Target, translation initiation factor 6 from Sulfurisphaera tokodaii: MIIDKLTIFGTDNIGIYIFTNDKYTIVPKNLDVETIQKIQETFKTEIIQTTIAKSFLIGIFVAGNNNVILLPRNVDDEEVKKIKDIARDVRVEILDIRPTALGNIILTNSYGALIYPELSSIEFKKIKESLQIDNIEKGSIANIITVGSVGVITDKAGLVHIDTTEEELDKLSKLFRVKIDTGTVNFGSAFIHSGLIANRNGVLVGSATTGPEILRIQRAFSD

Starting design, a 64-residue minibinder: MKFEEKIEKILKKMDPEAEKELRQMLSNFLPFDDHAIKEVLAVIAENGGGNEKLRKKAKKVLEE

Folding the sequences together gives this model.
Amino acid sequence: MIIDKLTIFGTDNIGIYIFTNDKYTIVPKNLDVETIQKIQETFKTEIIQTTIAKSFLIGIFVAGNNNVILLPRNVDDEEVKKIKDIARDVRVEILDIRPTALGNIILTNSYGALIYPELSSIEFKKIKESLQIDNIEKGSIANIITVGSVGVITDKAGLVHIDTTEEELDKLSKLFRVKIDTGTVNFGSAFIHSGLIANRNGVLVGSATTGPEILRIQRAFSD
Amino acid sequence: MKFEEKIEKILKKMDPEAEKELRQMLSNFLPFDDHAIKEVLAVIAENGGGNEKLRKKAKKVLEE
């Protein structure tokens, strides 16, 4: 397993710009060759360079797992076409719900999902239908309802907000069917998603992430 | 007035659904990272995430 540091556009908040699963990684246009190379070597996926909703905030707008990539209702047709042309081994679906920050409100792997709780029954049903997962709940992590912003969970492991209780961790581990630990990124941030991107092959962290933080991340994502 | 207080005041003037949407986008950084909040708002103000109403509100927040 590879764990490495990254800076994107001069910031340590790398996770707001990148979505990955075990098959595809979606990144902004205009990343330099060296950065693309590091991403590809870490995640060992095909790379899709695009915008989402004409924005570089791909990690905020995109949610998904190894079975589906969910795009917000305001995505452009050209962006959808570009993603579908490359990502042929996963479903690519536009999620027609009012919220668009899907990466911050949907936390999912192939086995389970935790969803921002202030959605209508119709919106929750649409998410469930798109994910095709029975193990799906509304909730919070460490009293934060934007559950996607405070966790990164793969089909192998996960890391969530440092203030997540042992009781919450047990419930999350059962929901997602993987071991989940707590940690921080970027010198003390508990907002894991902003500073950490992971799949089964590797982890990228923001460059402000400290040695002790990396050791905890390595323990969480490595067996 | 601190940036955090200024941004909260402006957010509460927004339409409730637009406020909720912007808070969801900013949730990685609220309440403690003024630089990162400005960074995200600048991207939204420039592109709006395809939402002109949200683009205008992000731009207004940055100007105040």

The site combines hydrophobic helical residues of the target (I16, I60, F61, I105) with a polar cluster (N104, S149, H193, S194) and loops carrying K54, R98 and Y116. The starting binder, initially the current lead, meets it with helix 2, helix 3 and the loop between them. All structures and binding outcomes here are predictions, with no experimental measurements behind them.

## Design 1

Put simply, Q to L at position 24, N to M at 28 and V to M at 40 leave the binder predicted to stick about as before. Binder L24 trades a hydrogen bond to target Y116 for packing on P99. Binder M28 loses the bond to target N104 but reaches I16, S149 and H193, while the methionine at 40 meets target L57. The pose shifts, and added packing may offset the lost bonds.

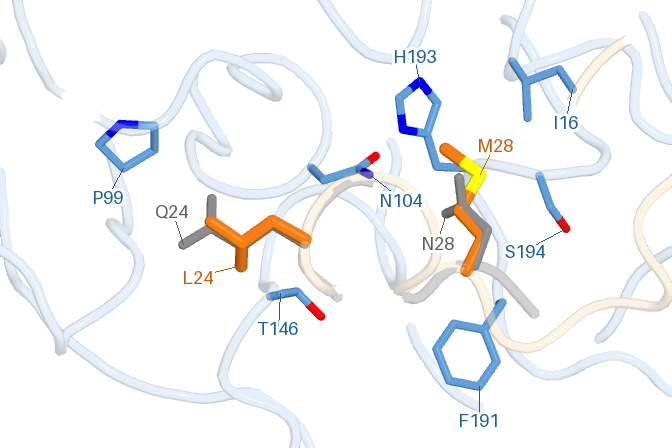
Q to L at 24 and N to M at 28 near target P99 and N104, with old side chains gray, new ones orange and target residues blue. In every panel, a dashed line is a polar contact in that particular model; some don't hold up in repeat predictions, and the text doesn't count them.

## Design 2

If Q to T at position 24, E to L at 39 and G to T at 49 are introduced, the predicted verdict is impairment. No reliable pose emerges. Leucine cannot keep the glutamate's hydrogen bond to target Y17, and threonine at 49 may disturb the backbone that bonds to target N74.

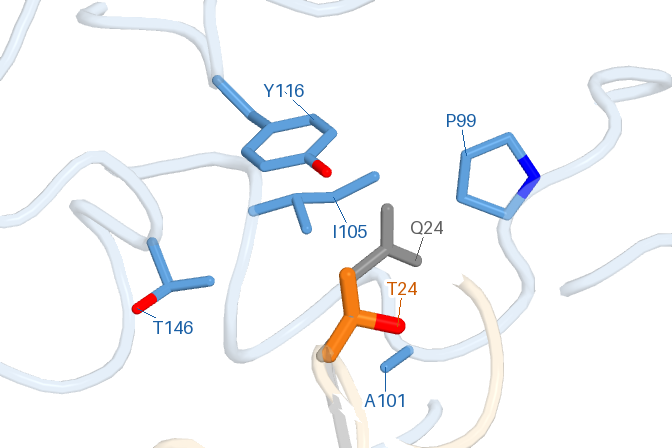
Q to T at 24, with target I105 and Y116.

## Design 3

Checked in silico, N to L at position 28 with N to Q at 47 looks like a large downgrade. The binder cannot be placed with confidence. Losing the amide that bonds to target N104 is a plausible cause, though the contact between position 47 and target K54 may also change.

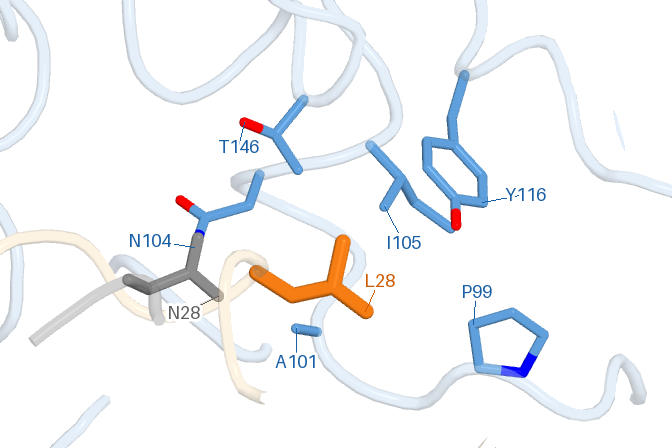
N to L at 28, with the old binder overlaid on the new pose and target N104 and I105 shown.

## Design 4

Basically, M to W at position 25, V to M at 40 and I to L at 44 push predicted binding sharply downward. The pose is unresolved. Binder M25 normally rests against target I60 and F61, where a rigid indole may not fit. The original residues at 40 and 44 only graze the target.

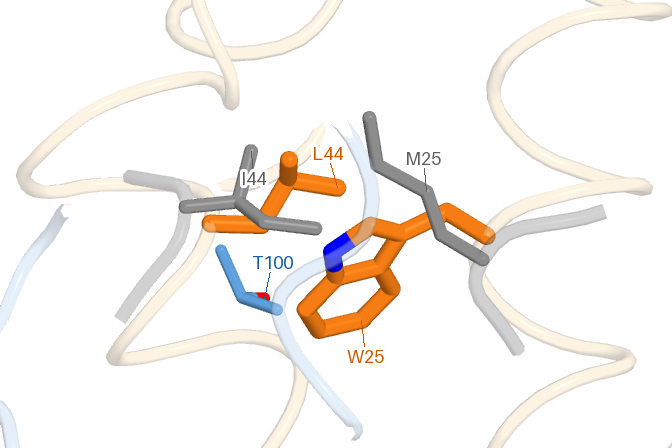
M to W at 25 and I to L at 44, with target T100 and the old binder overlaid on the new pose.

## Design 5

With N to L at position 28 and E to M at 39, predicted affinity falls steeply. There is no dependable pose to inspect, but these hydrophobic side chains cannot reproduce the hydrogen bonds to target N104 and Y17, which may explain the drop.

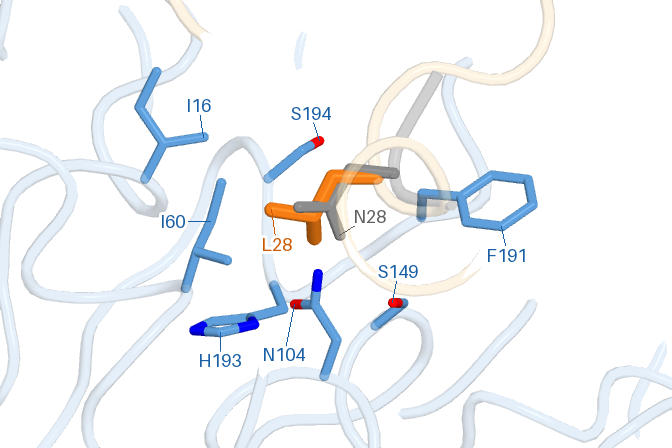
N to L at 28, with target N104 and S194.

## Design 6

Carrying Q to L at position 24 and N to D at 47, the binder is expected to attach about as firmly. Binder L24 again reaches target P99, and D47 leaves target K54 for S55 and the F56 backbone. Hydrogen bonds to target T146 and N74 disappear elsewhere, perhaps cancelling those gains.

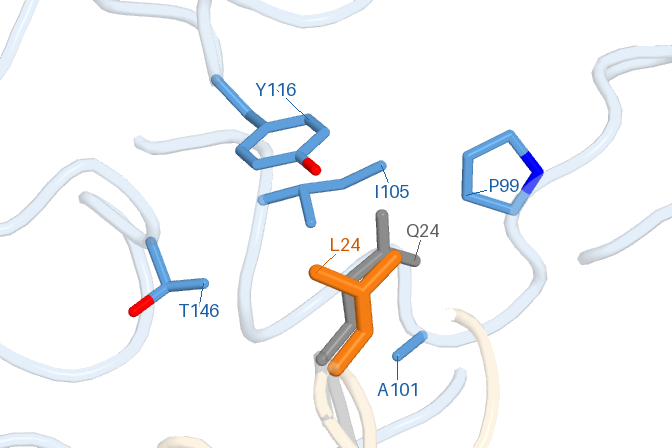
Q to L at 24, with target P99, I105 and Y116.

## Design 7

Put simply, Q to L at position 24, N to D at 28 and E to M at 39 make the modelled binder stick less tightly. Its placement is uncertain. Aspartate brings a charge and lacks asparagine's hydrogen-bond donor, which may suit target N104 poorly, and methionine removes the partner of target Y17.

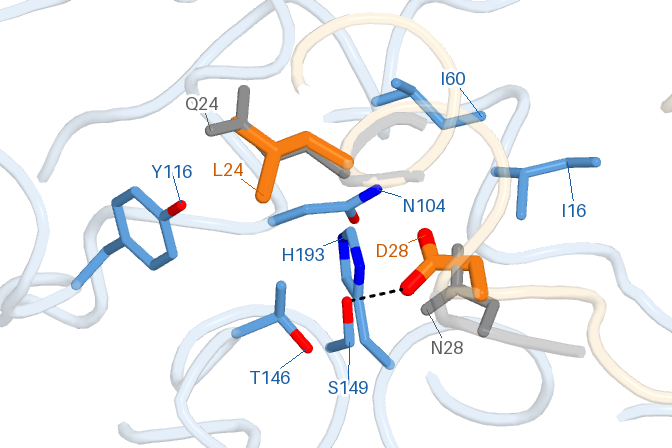
N to D at 28 and Q to L at 24, with target N104 and Y116.

## Design 8

If E to D at position 21 and M to L at 25 are introduced, the computed verdict is probable impairment. The shorter acid pairs with target R98 instead of R73 and loses its bond to T100. Leucine keeps target F61 but swaps I60 for A101, suggesting that flexible methionine spans this patch better.

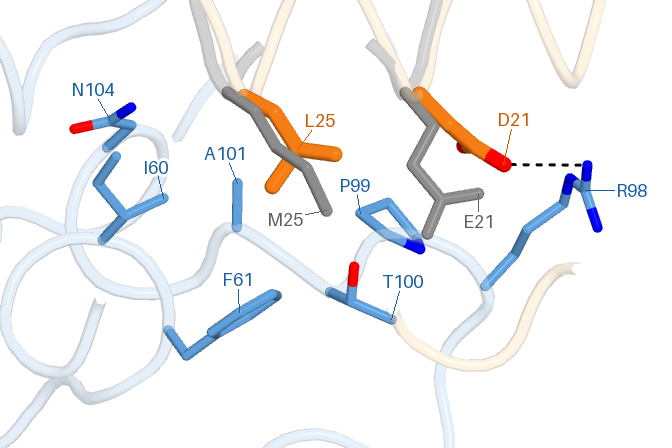
M to L at 25 and E to D at 21, with target I60, F61 and R98.

## Design 9

Checked in silico, K to V at position 20 with N to R at 28 looks like a downgrade. Position 20 stays marginal, while arginine bonds to target N104, H193 and the backbones of G15, G59 and G103. Burying a large charged group may cost more than these bonds repay, and binder M25 also loses target I60.

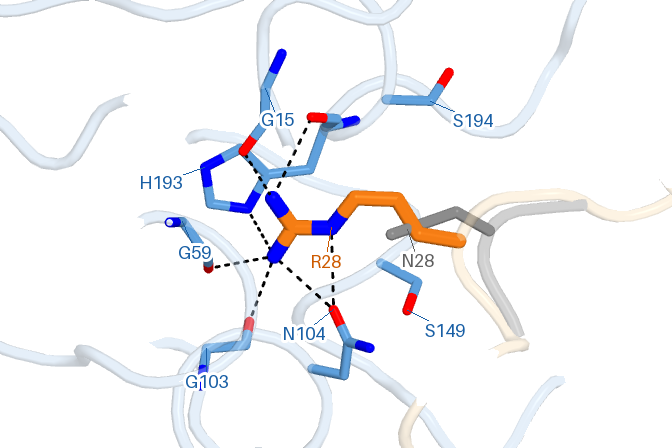
N to R at 28, with target G15, G59, G103, N104 and H193.

## Design 10

Basically, N to D at position 28 and E to M at 39 push computed binding far downward. No trustworthy pose results, and disrupted bonds to target N104 and Y17 are again suspects. Design 7 differs only by binder L24 and suffers less, hinting that leucine softens the damage.

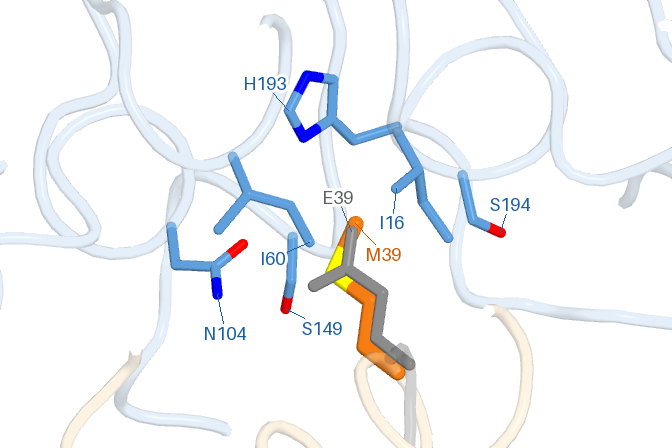
E to M at 39, with the old binder overlaid on the new pose and target I16, I60 and N104 shown.

## Design 11

With K to E at position 20, N to M at 28 and A to S at 36, predicted affinity probably falls. Binder E20 bonds to target Y116 but sits near the like charge of target E118. Methionine again gives up the bond to target N104. A new bond from binder S36 to target N13 apparently does not compensate.

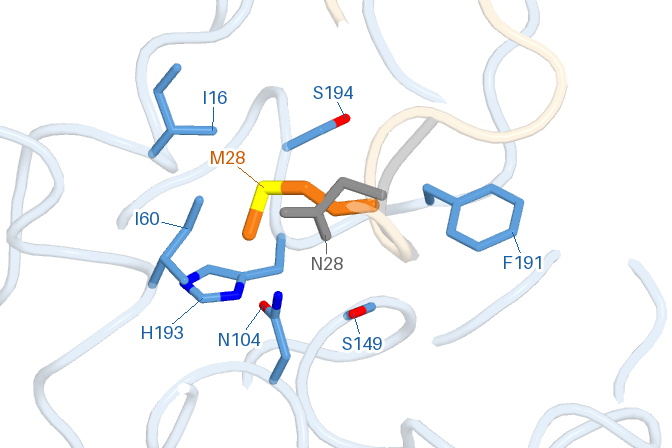
N to M at 28, with target I16, N104 and H193.

## Design 12

Carrying Q to L at position 24 and N to Q at 47, the binder is predicted to attach slightly more firmly. This becomes the current lead. Leucine lies against target P99, I105 and Y116, a suitably nonpolar surface, and keeps the backbone bond to target N104. Position 47 moves from target K54 to S55. Design 6 differs only in having aspartate there, so glutamine seems to supply a small edge.

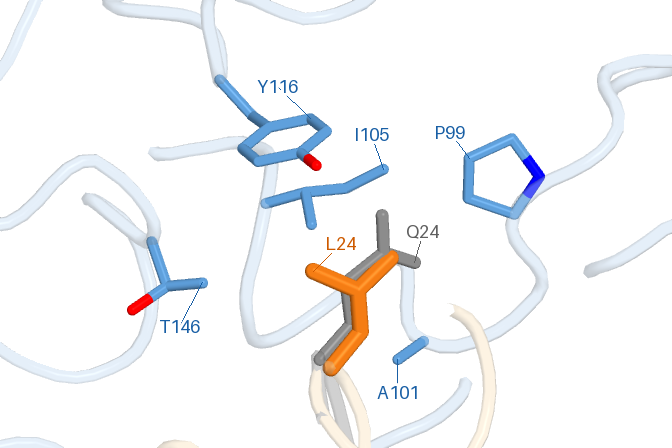
Q to L at 24, with target P99, I105 and Y116.

## Design 13

Put simply, L to I at position 24 and Q to N at 47 make the modelled binder stick less tightly than the current lead. Isoleucine, branched nearer the backbone, loses target P99 and touches T146. Asparagine leaves target S55 for the A53 backbone. Either edit could be responsible.

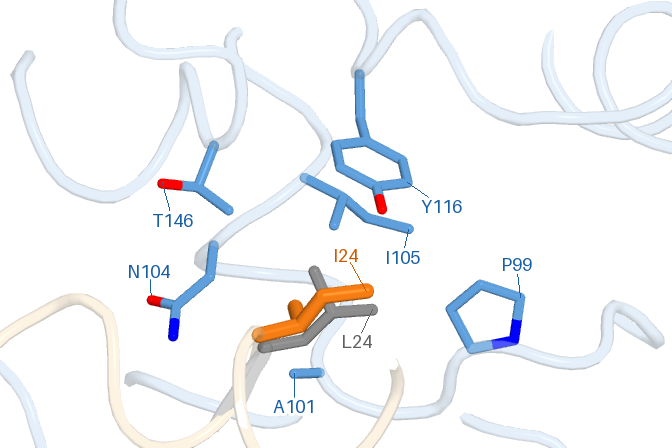
L to I at 24, with target P99 and T146.

## Design 14

If S to Y at position 27 and Q to L at 47 are introduced, the predicted verdict is impairment. Tyrosine reaches target F191 but forfeits serine's bonds to target N104 and S149, and leucine makes little contact. The pose shifts and binder N28 loses its own bond to target N104, possibly displaced by the bulky ring.

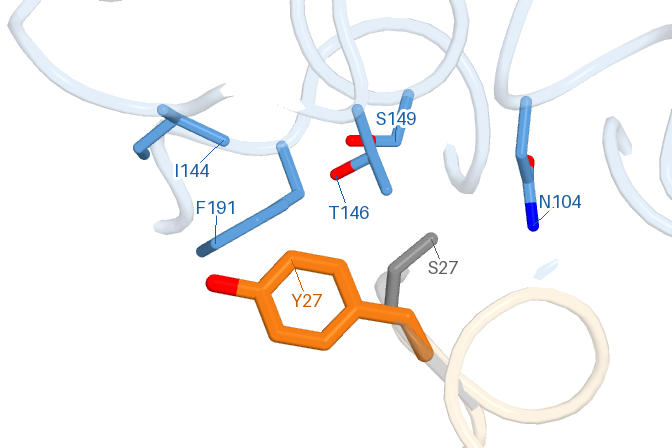
S to Y at 27, with target N104, S149 and F191.

## Design 15

Checked in silico, K to T at position 2, E to N at 21 and L to F at 22 look like an upgrade. All three pass into the current lead. Local contacts do not explain the gain: positions 2 and 22 make no lasting contact, and position 21 loses its hold on target T100. A shifted pose may matter more, as binder K20 now forms a salt bridge with target E118, F29 meets target I60, and D33 bonds to target N13.

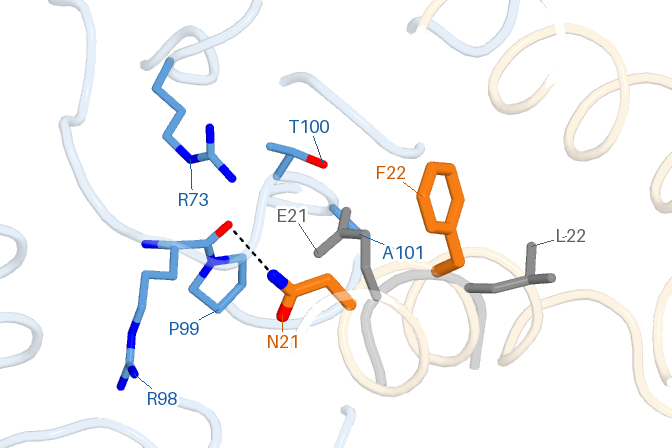
E to N at 21 and L to F at 22, with target R98, P99 and T100.

## Design 16

Basically, N to L at position 28 and F to L at 29 probably push predicted binding downward. Binder L28 packs broadly but cannot bond to target N104 as the amide does. The smaller residue at 29 loses target I60 and only brushes I16, so both polar and hydrophobic anchoring may suffer.

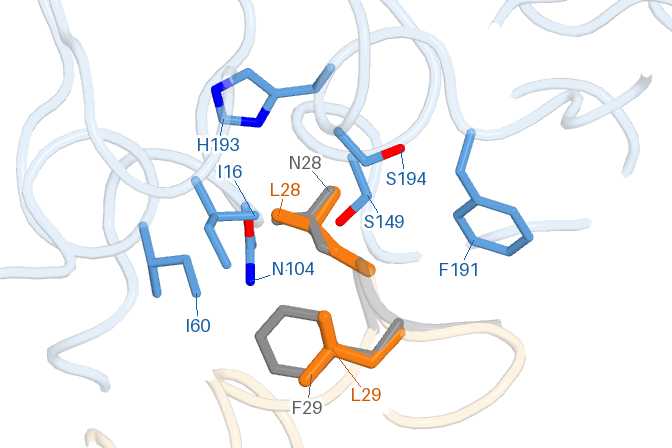
N to L at 28 and F to L at 29, with target I16, I60 and N104.

## Design 17

With N to L at position 28 and G to N at 50, computed affinity falls. Leucine gains packing and a backbone bond to target S194, yet the bond to target N104 goes and binder F29 slips off target I60. Position 50 has no stable contact either way, though replacing glycine could strain its loop.

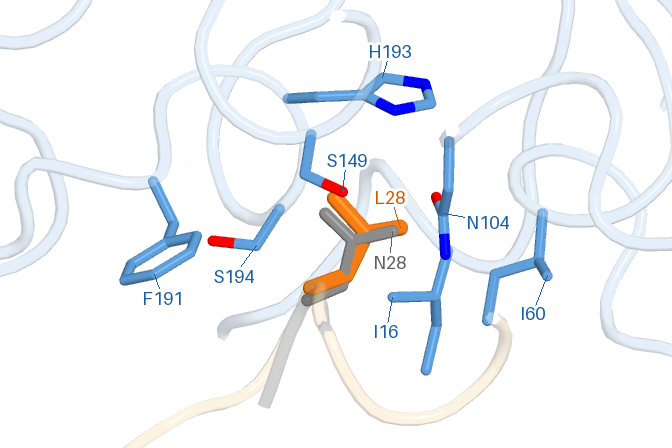
N to L at 28, with target I60, N104 and S194.

## Design 18

Carrying I to K at position 10 and N to L at 28, the binder is expected to attach far less firmly. No credible pose is found. Position 10, in helix 1, makes no regular target contact in the current lead, so lysine may destabilize the fold while leucine removes the amide that serves target N104.

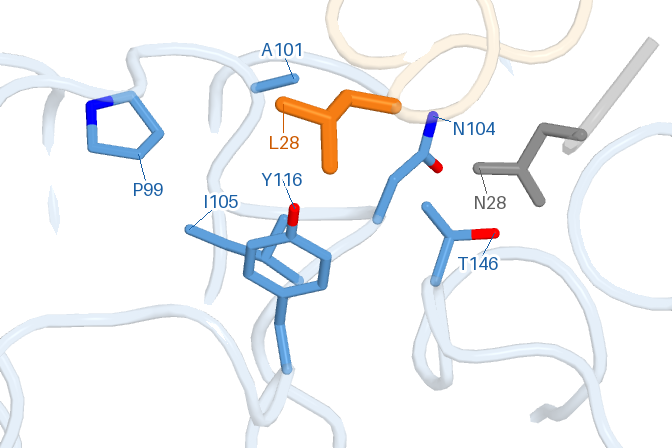
N to L at 28, with the old binder overlaid on the new pose and target N104 and Y116 shown.

## Design 19

Put simply, E to D at position 17 and S to H at 27 make the modelled binder stick more tightly. Both edits join the current lead. The contacts offer no clear reason: aspartate loses the salt bridge to target R98, and histidine stays against target T146 without serine's bonds to N104 and S149.

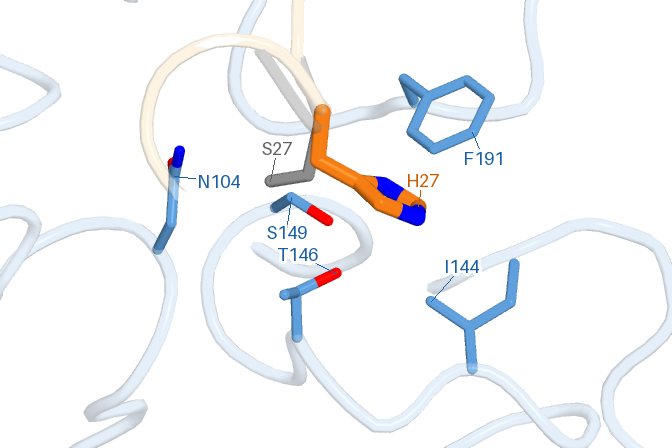
S to H at 27, with target N104, T146 and S149.

## What the target wants

The best design overall is design 19: MTFEEKIEKILKKMDPDAEKNFRLMLHNFLPFDDHAIKEVLAVIAEQGGGNEKLRKKAKKVLEE

It carries K to T at position 2, E to D at 17, E to N at 21, L to F at 22, Q to L at 24, S to H at 27 and N to Q at 47. Its predicted binding is far better than the start's, with moderate confidence in the interface.

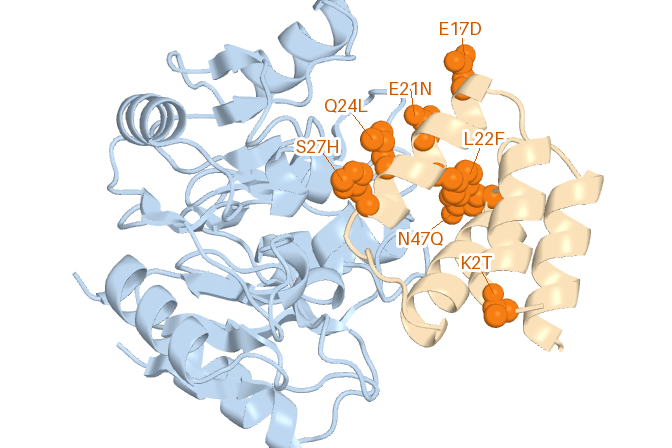
The final complex, with the target pale blue, the binder pale orange and side chains that differ from the start as orange spheres.

The predictions favor hydrophobic packing around a small polar anchor. Binder L24 covers target P99, I105 and Y116; binder M25 spans target I60 and F61; and binder F29 lies on target I16 and I60. Among them, the neutral amide of binder N28 bonds to target N104. No design replacing it improves, although all such designs carry other edits.

At the edges, the favored binder is mostly polar. Its K20 and E46 complement target E118 and K54, its N21 bonds to the target R98 backbone, and its H27 rests on target T146. Binder D33, H35, E39 and Q47 bond to target N13, Y17, S55 and N74, respectively.

Judging from combined edits, the predictions disfavor leucine or a charge at binder position 28, β-branching at 24, tryptophan at 25, tyrosine at 27, hydrophobic residues at 39 and, less certainly, an acid at 20 or leucine at 25 or 29.